The target is bacterial thioredoxin: MKIVNSTEFKNEIESGIVLVDFFATWCGPCKMLAPVLEGLSSEMEGKAKIIKVDIDQSPDLADQFQISSVPTMIVFKDGQKADMLVGFLPKERIQESILKLI

The starting binder is a nanobody: EVQLVESGGGLVQAGESLRLSCAASGSVSSFSMTGWYRQPPGKQREGVAAIFRKGNTIYAESVKGRFAISKANAKNTVYLQMNSLRPEDTAVYYCKVVHGGVDYWGQGTQVTVSS

Predicted starting complex, target first:
């Protein structure tokens, strides 16, 4: 899964279904979520894209989306915020949020 | 522009406590995040604890249950209470804030824990 910065972000989310995982490298629940998203990314190939934003590397993106905890996932459809998932969640819950937009 | 001044560091024995303070020149209630980071000798800086605008907190696993981050909005100050200190906690501790999408850092305060 690609970690994107603020110069890449707009192009990465502008089309299709994109789940963005806002995380910190030292956040325990974020570390637990990473393998869940790796698995989901593989299963959703061709249907949705999963990317990550490190809030320490890209504080401007975290501020823009008013991130108030990590992990936080935002699901975009064609550049528009469609859902927001806060905290650690099992794969099935995250998958439901993506599938409802297909 | 945000200016940050850390204080409260020092030399302590293992098992003792310290409280670090980070005084800010701006309104702490307006910062999207305030955090404590540390740089152990010979290592890269690592995250320790953070508190978000709404009061949610996160902690590194190595300090969870021993350290507590808090803020006092009226004093424009963020605190790190460090209990049950270990030699591994020895580091320069830095305060960081995020305001307007920009990081601001303090100059750091040394914490040394002897066994």
């Amino acid at each position: 899964m690609k970690i994107v910065n603020s110069t890449e972000f707009k192009n990465e989310i502008e089309s299709g279904i994109v789940l963005v995982d806002f995380f910190a490298t030292w956040c325990g629940p974020c570390k637990m979520l990473a393998p869940v998203l790796e698995g989901l990314s593989s299963e959703m190939e061709g249907k949705a894209k999963i990317i990550k934003v490190d809030i320490d590397q890209s504080p401007d993106l975290a501020d823009q989306f008013q991130i108030s905890s990590v992990p936080t996932m935002i699901v975009f459809k064609d550049g528009q915020k469609a859902d927001m998932l806060v905290g650690f969640l099992p794969k099935e819950r995250i998958q439901e949020s993506i599938l409802k937009l297909i | 522009e945000v200016q940050l001044v850390e204080s409260g560091g020092g030399l302590v024995q293992a098992g003792e406590s310290l409280r670090l303070s980070c005084a800010a020149s701006g309104s702490v209630s307006s910062f999207s995040m305030t955090g404590w980071y540390r740089q152990p000798p010979g290592k890269q800086r690592e995250g320790v604890a953070a508190i978000f605008r709404k009061g949610n907190t996160i902690y590194a696993e190595s300090v969870k249950g021993r350290f507590a981050i808090s803020k006092a909005n009226a004093k424009n100050t963020v605190y790190l209470q460090m209990n049950s200190l270990r030699p591994e906690d020895t580091a320069v501790y830095y305060c960081k804030v995020v305001h307007g999408g920009v990081d601001y850092w303090g100059q750091g305060t040394q914490v040394t824990v002897s066994s």

Every structure and every effect on binding below is a computed estimate, presumably reasonable but never measured.

## Mutant 1

Consider Met33→Tyr + Phe52→His + Ile58→Met. Relative to the starting binder, predicted affinity is sharply lowered. Originally, the binder's CDR2 rests Phe52 against the target's Ile55, Ser68, Ser69 and Val70, and Ile58 against its Trp26 and Val70. Met33, in CDR1, only grazes target Ile55 and Asp56. The mutant cannot be placed reliably, and no single mutation can be blamed.

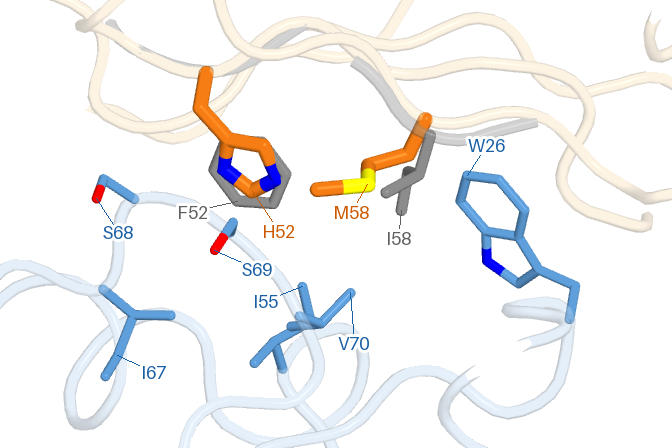
Phe52→His + Ile58→Met overlaid on the earlier pose, with old side chains gray, new ones orange and target residues, including Trp26 and Val70, blue. The close-ups each come from a single predicted structure, whose polar contacts are dashed; a bond that most other predictions lack is treated as absent in the text.

## Mutant 2

As a variant of the starting design, Asn56→Ser + Asp103→Ser is predicted to be a stronger binder. Asn56 in CDR2 lies against the target's Ser69, and Asp103 in CDR3 against its Pro59; the serines hardly reach these partners. Lighter contact does not explain the gain, though shedding a negative charge near an acidic target patch may help. Both mutations are carried forward.

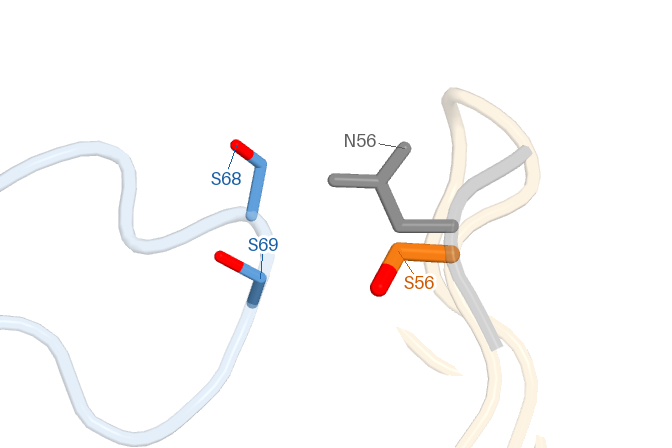
Asn56→Ser beside the target's Ser68 and Ser69.

## Mutant 3

If I had to sum up the prediction for Phe52→Tyr + Ser56→Tyr + Gly101→Phe, it'd be "much worse". In the best design so far, the backbone of CDR3's Gly101 hydrogen-bonds to the target's Asp60 and Asp63. All three mutations add bulk and may crowd the interface, but there is no trustworthy pose to confirm this.

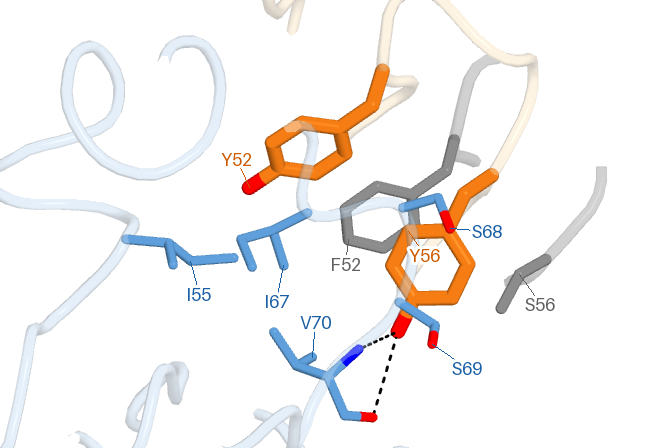
Phe52→Tyr + Ser56→Tyr near the target's Ile55 and Ile67 to Val70.

## Mutant 4

Consider Phe52→Pro. Relative to the best design so far, computed affinity falls steeply. Phenylalanine spans the target's Ile55 and its loop from Ser68 to Val70, whereas proline keeps only Ser68. This lone mutation shows that position 52 matters, probably because the broad ring covers surface that proline cannot reach.

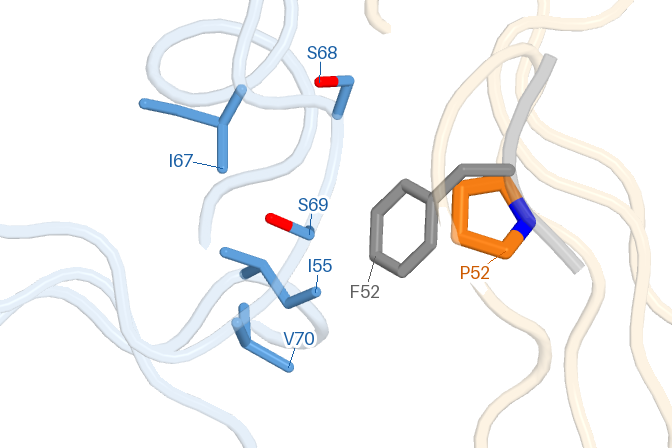
Phe52→Pro facing the target's Ile55 and Ile67 to Val70.

## Mutant 5

As a variant of the best design so far, Ile58→Val is expected to bind more strongly. Valine, one carbon smaller but still branched and hydrophobic, keeps the contacts with the target's Trp26 and Val70, and target Cys27 joins them. The fit may shift subtly, although such similar contacts leave the cause uncertain. Val58 is carried forward.

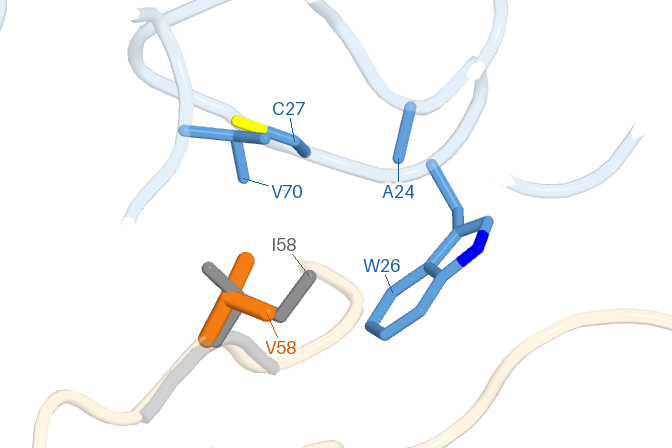
Ile58→Val among the target's Trp26, Cys27 and Val70.

## Mutant 6

Summed up briefly, the prediction for Val98→Ile + Ser103→Trp is "far worse". In CDR3, isoleucine sits on the target's Pro59 just as valine does. Tryptophan lies against target Asp56 and Pro59, where serine only skims the proline. The contacts do not account for the loss, but they warn us that touching more of the target need not help.

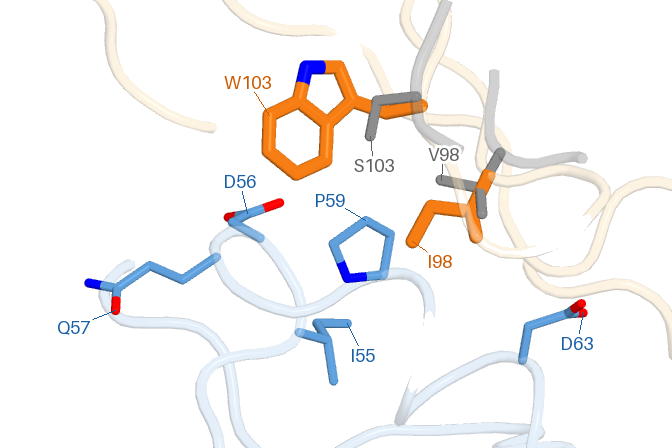
Val98→Ile + Ser103→Trp around the target's Asp56 and Pro59.

## Mutant 7

Consider Val98→Asn + Gly101→Tyr + Ser103→Val. Modelled affinity is lower than for the best design so far. Val103 gains contact with the target's Pro59, but polar Asn98 largely lets go of it. Tyr101 leans on target Asp60 without glycine's backbone hydrogen bonds, and the binder's Ser32 loses its bond to target Asp63. The new packing seems a poor trade for these losses.

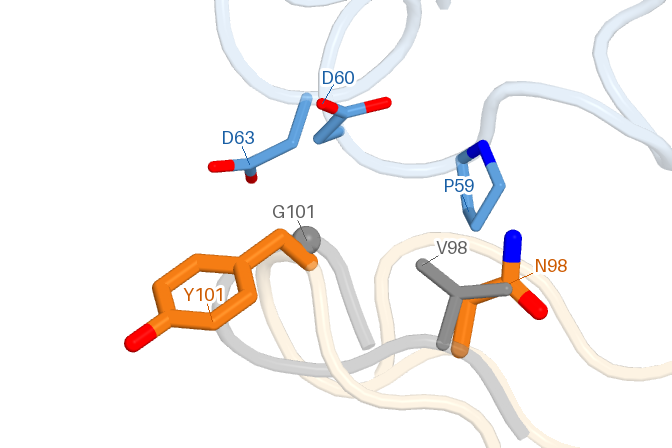
Val98→Asn + Gly101→Tyr by the target's Pro59, Asp60 and Asp63.

## Mutant 8

As a variant of the best design so far, Val102→Lys is predicted to bind about equally well. This CDR3 valine has no lasting contact with the target, and lysine merely brushes its Pro59. The side chain probably lies too far out to matter much, and Val102 stays.

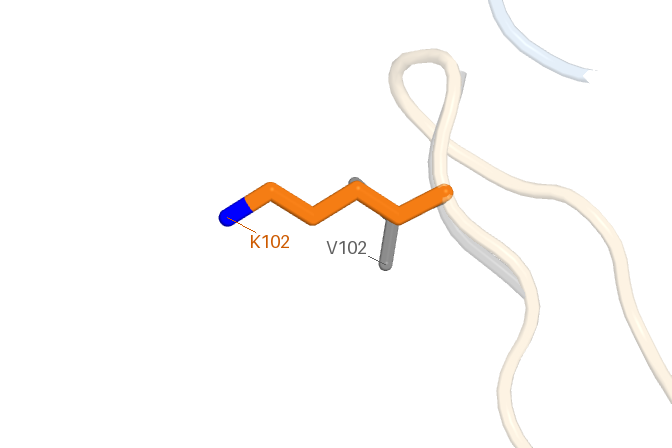
Val102→Lys, with no target residue near enough to draw.

## Mutant 9

In a word, the prediction for Val98→Thr + Ser103→Asp is "worse". Asp103 regains contact with the target's Pro59, while Thr98 nearly loses it, and the bond from binder Ser32 to target Asp63 disappears. Threonine has valine's shape but swaps a methyl for a hydroxyl. Either that polarity or the restored negative charge could be responsible.

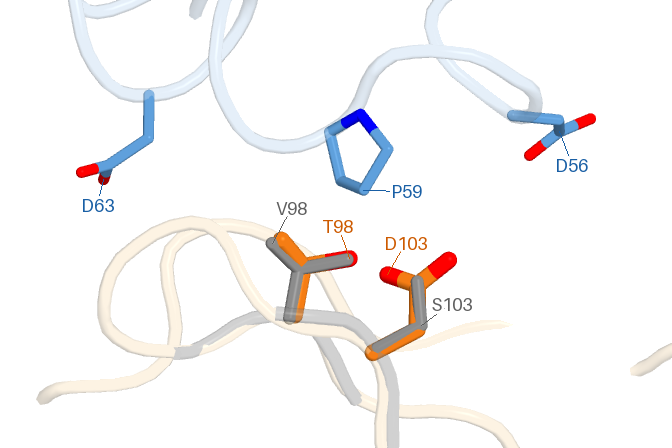
Val98→Thr + Ser103→Asp near the target's Asp56, Pro59 and Asp63.

## Mutant 10

Consider Val98→Leu. Relative to the best design so far, predicted affinity is essentially neither raised nor lowered. Leucine, like valine, rests on the target's Pro59. That nonpolar ring appears to accept more than one aliphatic partner, whereas asparagine and threonine scarcely engage it. Val98 is retained.

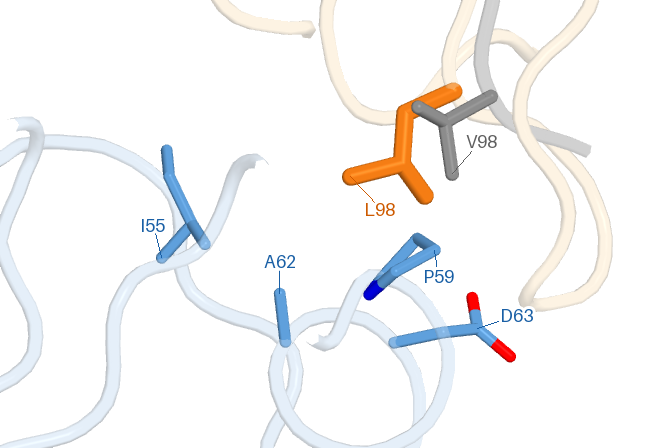
Val98→Leu beside the target's Ile55, Pro59, Ala62 and Asp63.

## Mutant 11

As a variant of the best design so far, Ser32→Thr + Phe52→Ser + Tyr59→Val is computed to be a far weaker binder. Beforehand, CDR1's Ser32 hydrogen-bonds to target Asp63, and CDR2's Tyr59 grazes target Trp26. Afterward, no dependable pose emerges. Losing the Phe52 ring is a plausible cause, though the other mutations may contribute.

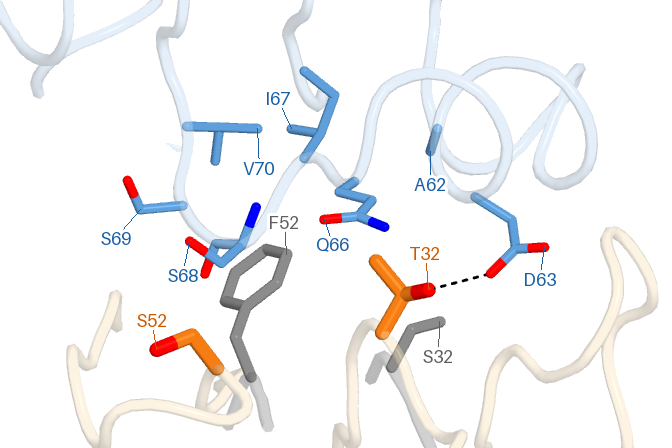
Ser32→Thr + Phe52→Ser near the target's Asp63 and Gln66 to Val70.

## Mutant 12

If I had to sum up the prediction for Met33→Arg + Thr34→Val + Val58→Ile in a word, it'd be "better". Where methionine hardly engages the target, Arg33 lies against its Ile55, hydrogen-bonds to that residue's backbone and forms a salt bridge with its Asp56. Binder position 34 makes no steady contact either way, and Ile58 has the same partners as valine. Elsewhere, binder Phe52 gains target Ile67, and binder Ser56 settles against target Ser69.

A long, positive side chain suits this acidic patch, so arginine is the likeliest contributor, but it is not tested alone. All three mutations are carried forward.

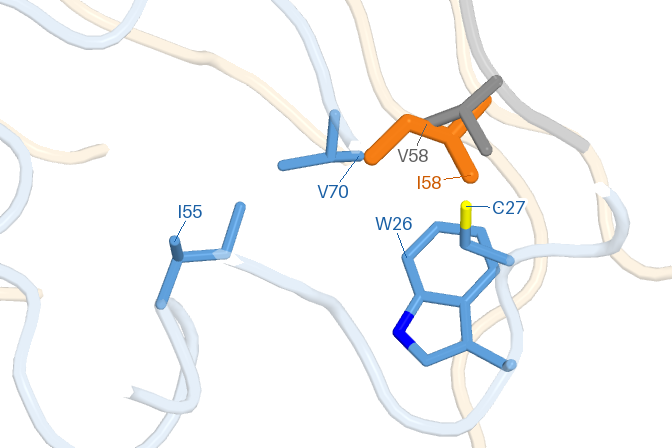
Val58→Ile among the target's Trp26, Cys27, Ile55 and Val70.

## Mutant 13

Consider Arg33→Leu + Gly101→Asn. Against the new best design, expected affinity is greatly lowered. Leucine touches the target's Pro59 but cannot reproduce arginine's bonds to its Ile55 and Asp56. Asn101 contacts target Asp60 without glycine's backbone hydrogen bonds, and binder Phe52 slips off target Val70. Two polar anchors vanish together, so their costs cannot be separated.

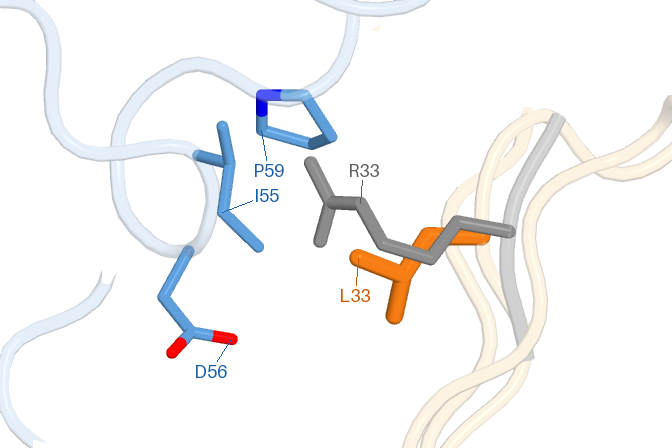
Arg33→Leu near the target's Ile55, Asp56 and Pro59, with the old binder overlaid on the new pose.

## Mutant 14

As a variant of the best design so far, Phe52→Gln + Gly100→Pro is predicted to bind much more weakly. Glutamine only skims the surface that phenylalanine covers, and binder Ser56 trades its contact with target Ser69 for a hydrogen bond to the backbone of target Ser68. Position 100 still just reaches target Asp63, but neighboring Gly101 loses its backbone bond to target Asp60. Both lost packing and a stiffened CDR3 may count.

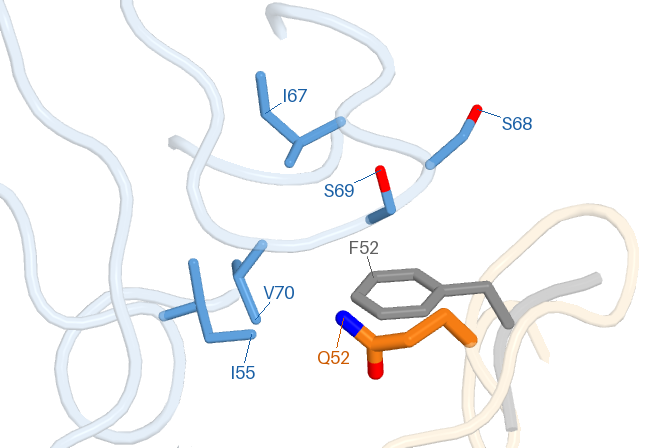
Phe52→Gln facing the target's Ile55 and Ile67 to Val70.

## Mutant 15

My short summary of the prediction for Arg33→Glu + Ala50→Pro + Gly101→Gln is "much worse". No reliable pose is found, so we reason from the old contacts. Glutamate puts a negative charge where arginine pairs with target Asp56. Proline may distort CDR2 where Ala50 meets target Trp26, and glutamine may disturb the backbone bonds of binder Gly101.

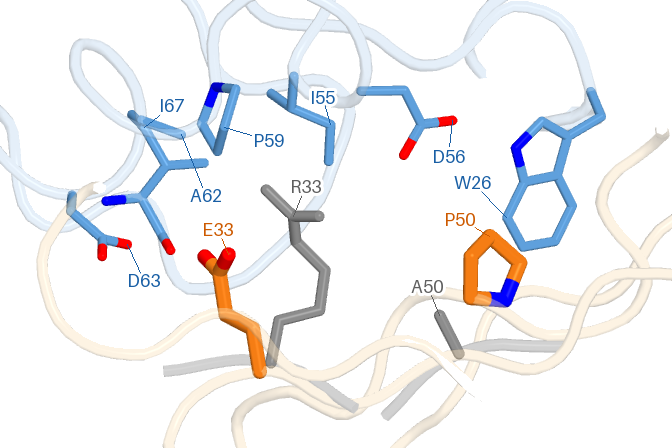
Arg33→Glu + Ala50→Pro overlaid on the earlier pose, near the target's Trp26, Ile55 and Asp56.

## Mutant 16

Consider Ser56→Asn + Ile58→Gly. Relative to the best design so far, modelled affinity drops a long way. Isoleucine covers the target's Trp26, Cys27 and Val70, while glycine keeps only a faint touch on Trp26, which the binder's framework Tyr37 also stops packing against. Asn56 loosens the contact with target Ser69. A new contact between binder Glu61 and target Gly28 apparently cannot make up for the vacated hydrophobic patch.

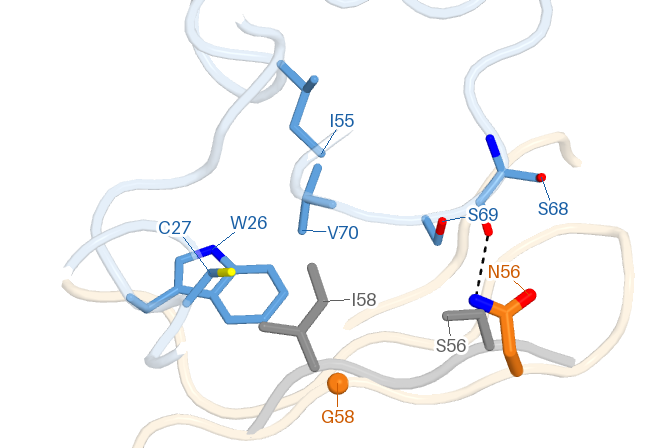
Ser56→Asn + Ile58→Gly near the target's Trp26, Cys27, Ser69 and Val70.

## Mutant 17

As a variant of the best design so far, Tyr59→Thr + Gly100→His is expected to be about as effective a binder. Before and after, binder position 59 only grazes target Trp26, and position 100 target Asp63. Such marginal sites seem to tolerate considerable changes in size. Neither mutation is kept.

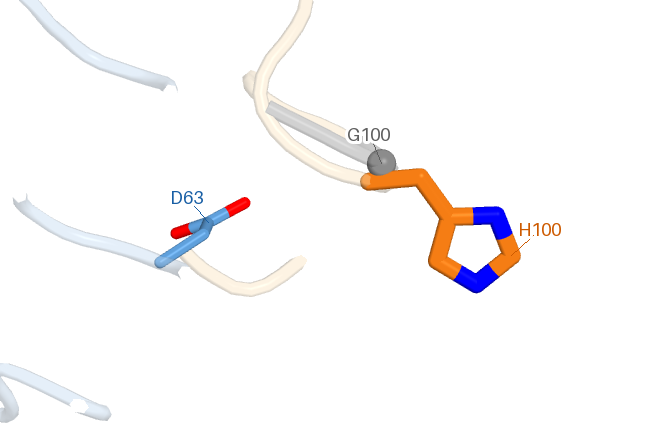
Gly100→His beside the target's Asp63.

## Mutant 18

If I had to sum up Phe52→Asn, the computed verdict would be "far worse". Phenylalanine lies across the target's Ile55 and Ile67 to Val70; with asparagine, the binder has no convincing placement. A small polar amide presumably cannot replace the ring's broad nonpolar face.

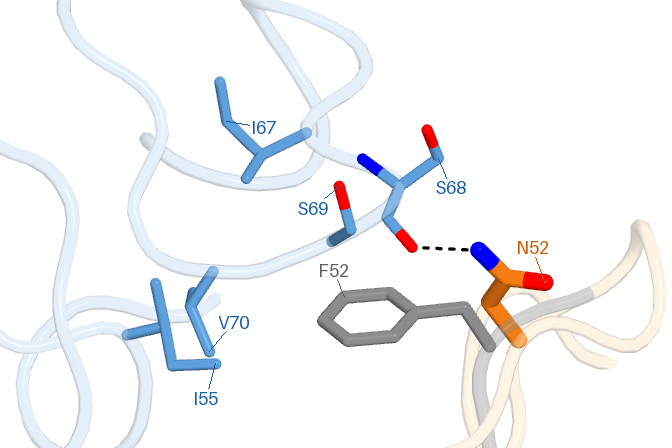
Phe52→Asn near the target's Ile55 and Ile67 to Val70.

## Mutant 19

Consider Phe52→Val + Ser56→Leu. Predicted affinity is far below that of the best design so far. Of phenylalanine's target partners, valine keeps only Ser68, and Leu56 scarcely reaches target Ser68 and Ser69. Binder Arg53 picks up target Gln66 and Ser68 without rescuing the design. Although two residues change, this suggests that hydrophobicity alone is insufficient at position 52.

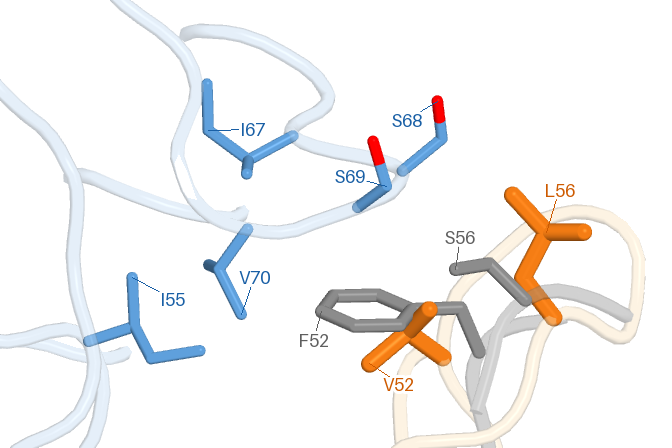
Phe52→Val + Ser56→Leu facing the target's Ile55 and Ile67 to Val70.

## What this target wants

The best design overall is mutant 12: EVQLVESGGGLVQAGESLRLSCAASGSVSSFSRVGWYRQPPGKQREGVAAIFRKGSTIYAESVKGRFAISKANAKNTVYLQMNSLRPEDTAVYYCKVVHGGVSYWGQGTQVTVSS

It differs from the start by Met33→Arg + Thr34→Val + Asn56→Ser + Asp103→Ser, position 58 having returned to isoleucine, and is predicted to bind far better.

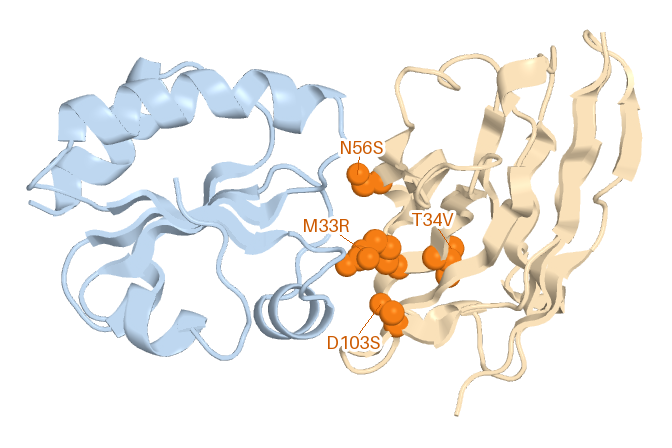
The final complex, with the target pale blue, the binder pale orange and side chains that differ from the start as orange spheres.

The predictions favor phenylalanine at binder position 52, spread over the target's Ile55 and its loop from Ile67 to Val70. They also favor a branched hydrophobic residue, valine or isoleucine, at 58, joining binder Ala50 and Tyr37 around target Trp26. At 98, valine or leucine suits target Pro59.

On the target's acidic surface, the favored design offers positive charges and hydrogen bonds. Binder Arg33 and Lys96 form salt bridges with target Asp56, to which binder Tyr37 also hydrogen-bonds. Binder Ser32 bonds to target Asp63, and the Gly101 backbone to target Asp60 and Asp63. Small serines serve at binder positions 56 and 103, while 59, 100 and 102 appear tolerant of the changes tried.

Above all, the predictions argue against replacing Phe52. With less certainty, because the mutations come in combinations, they also disfavor giving up Arg33, stripping the side chain from 58, adding one at 101, making 98 polar, or placing a bulky or acidic residue at 103.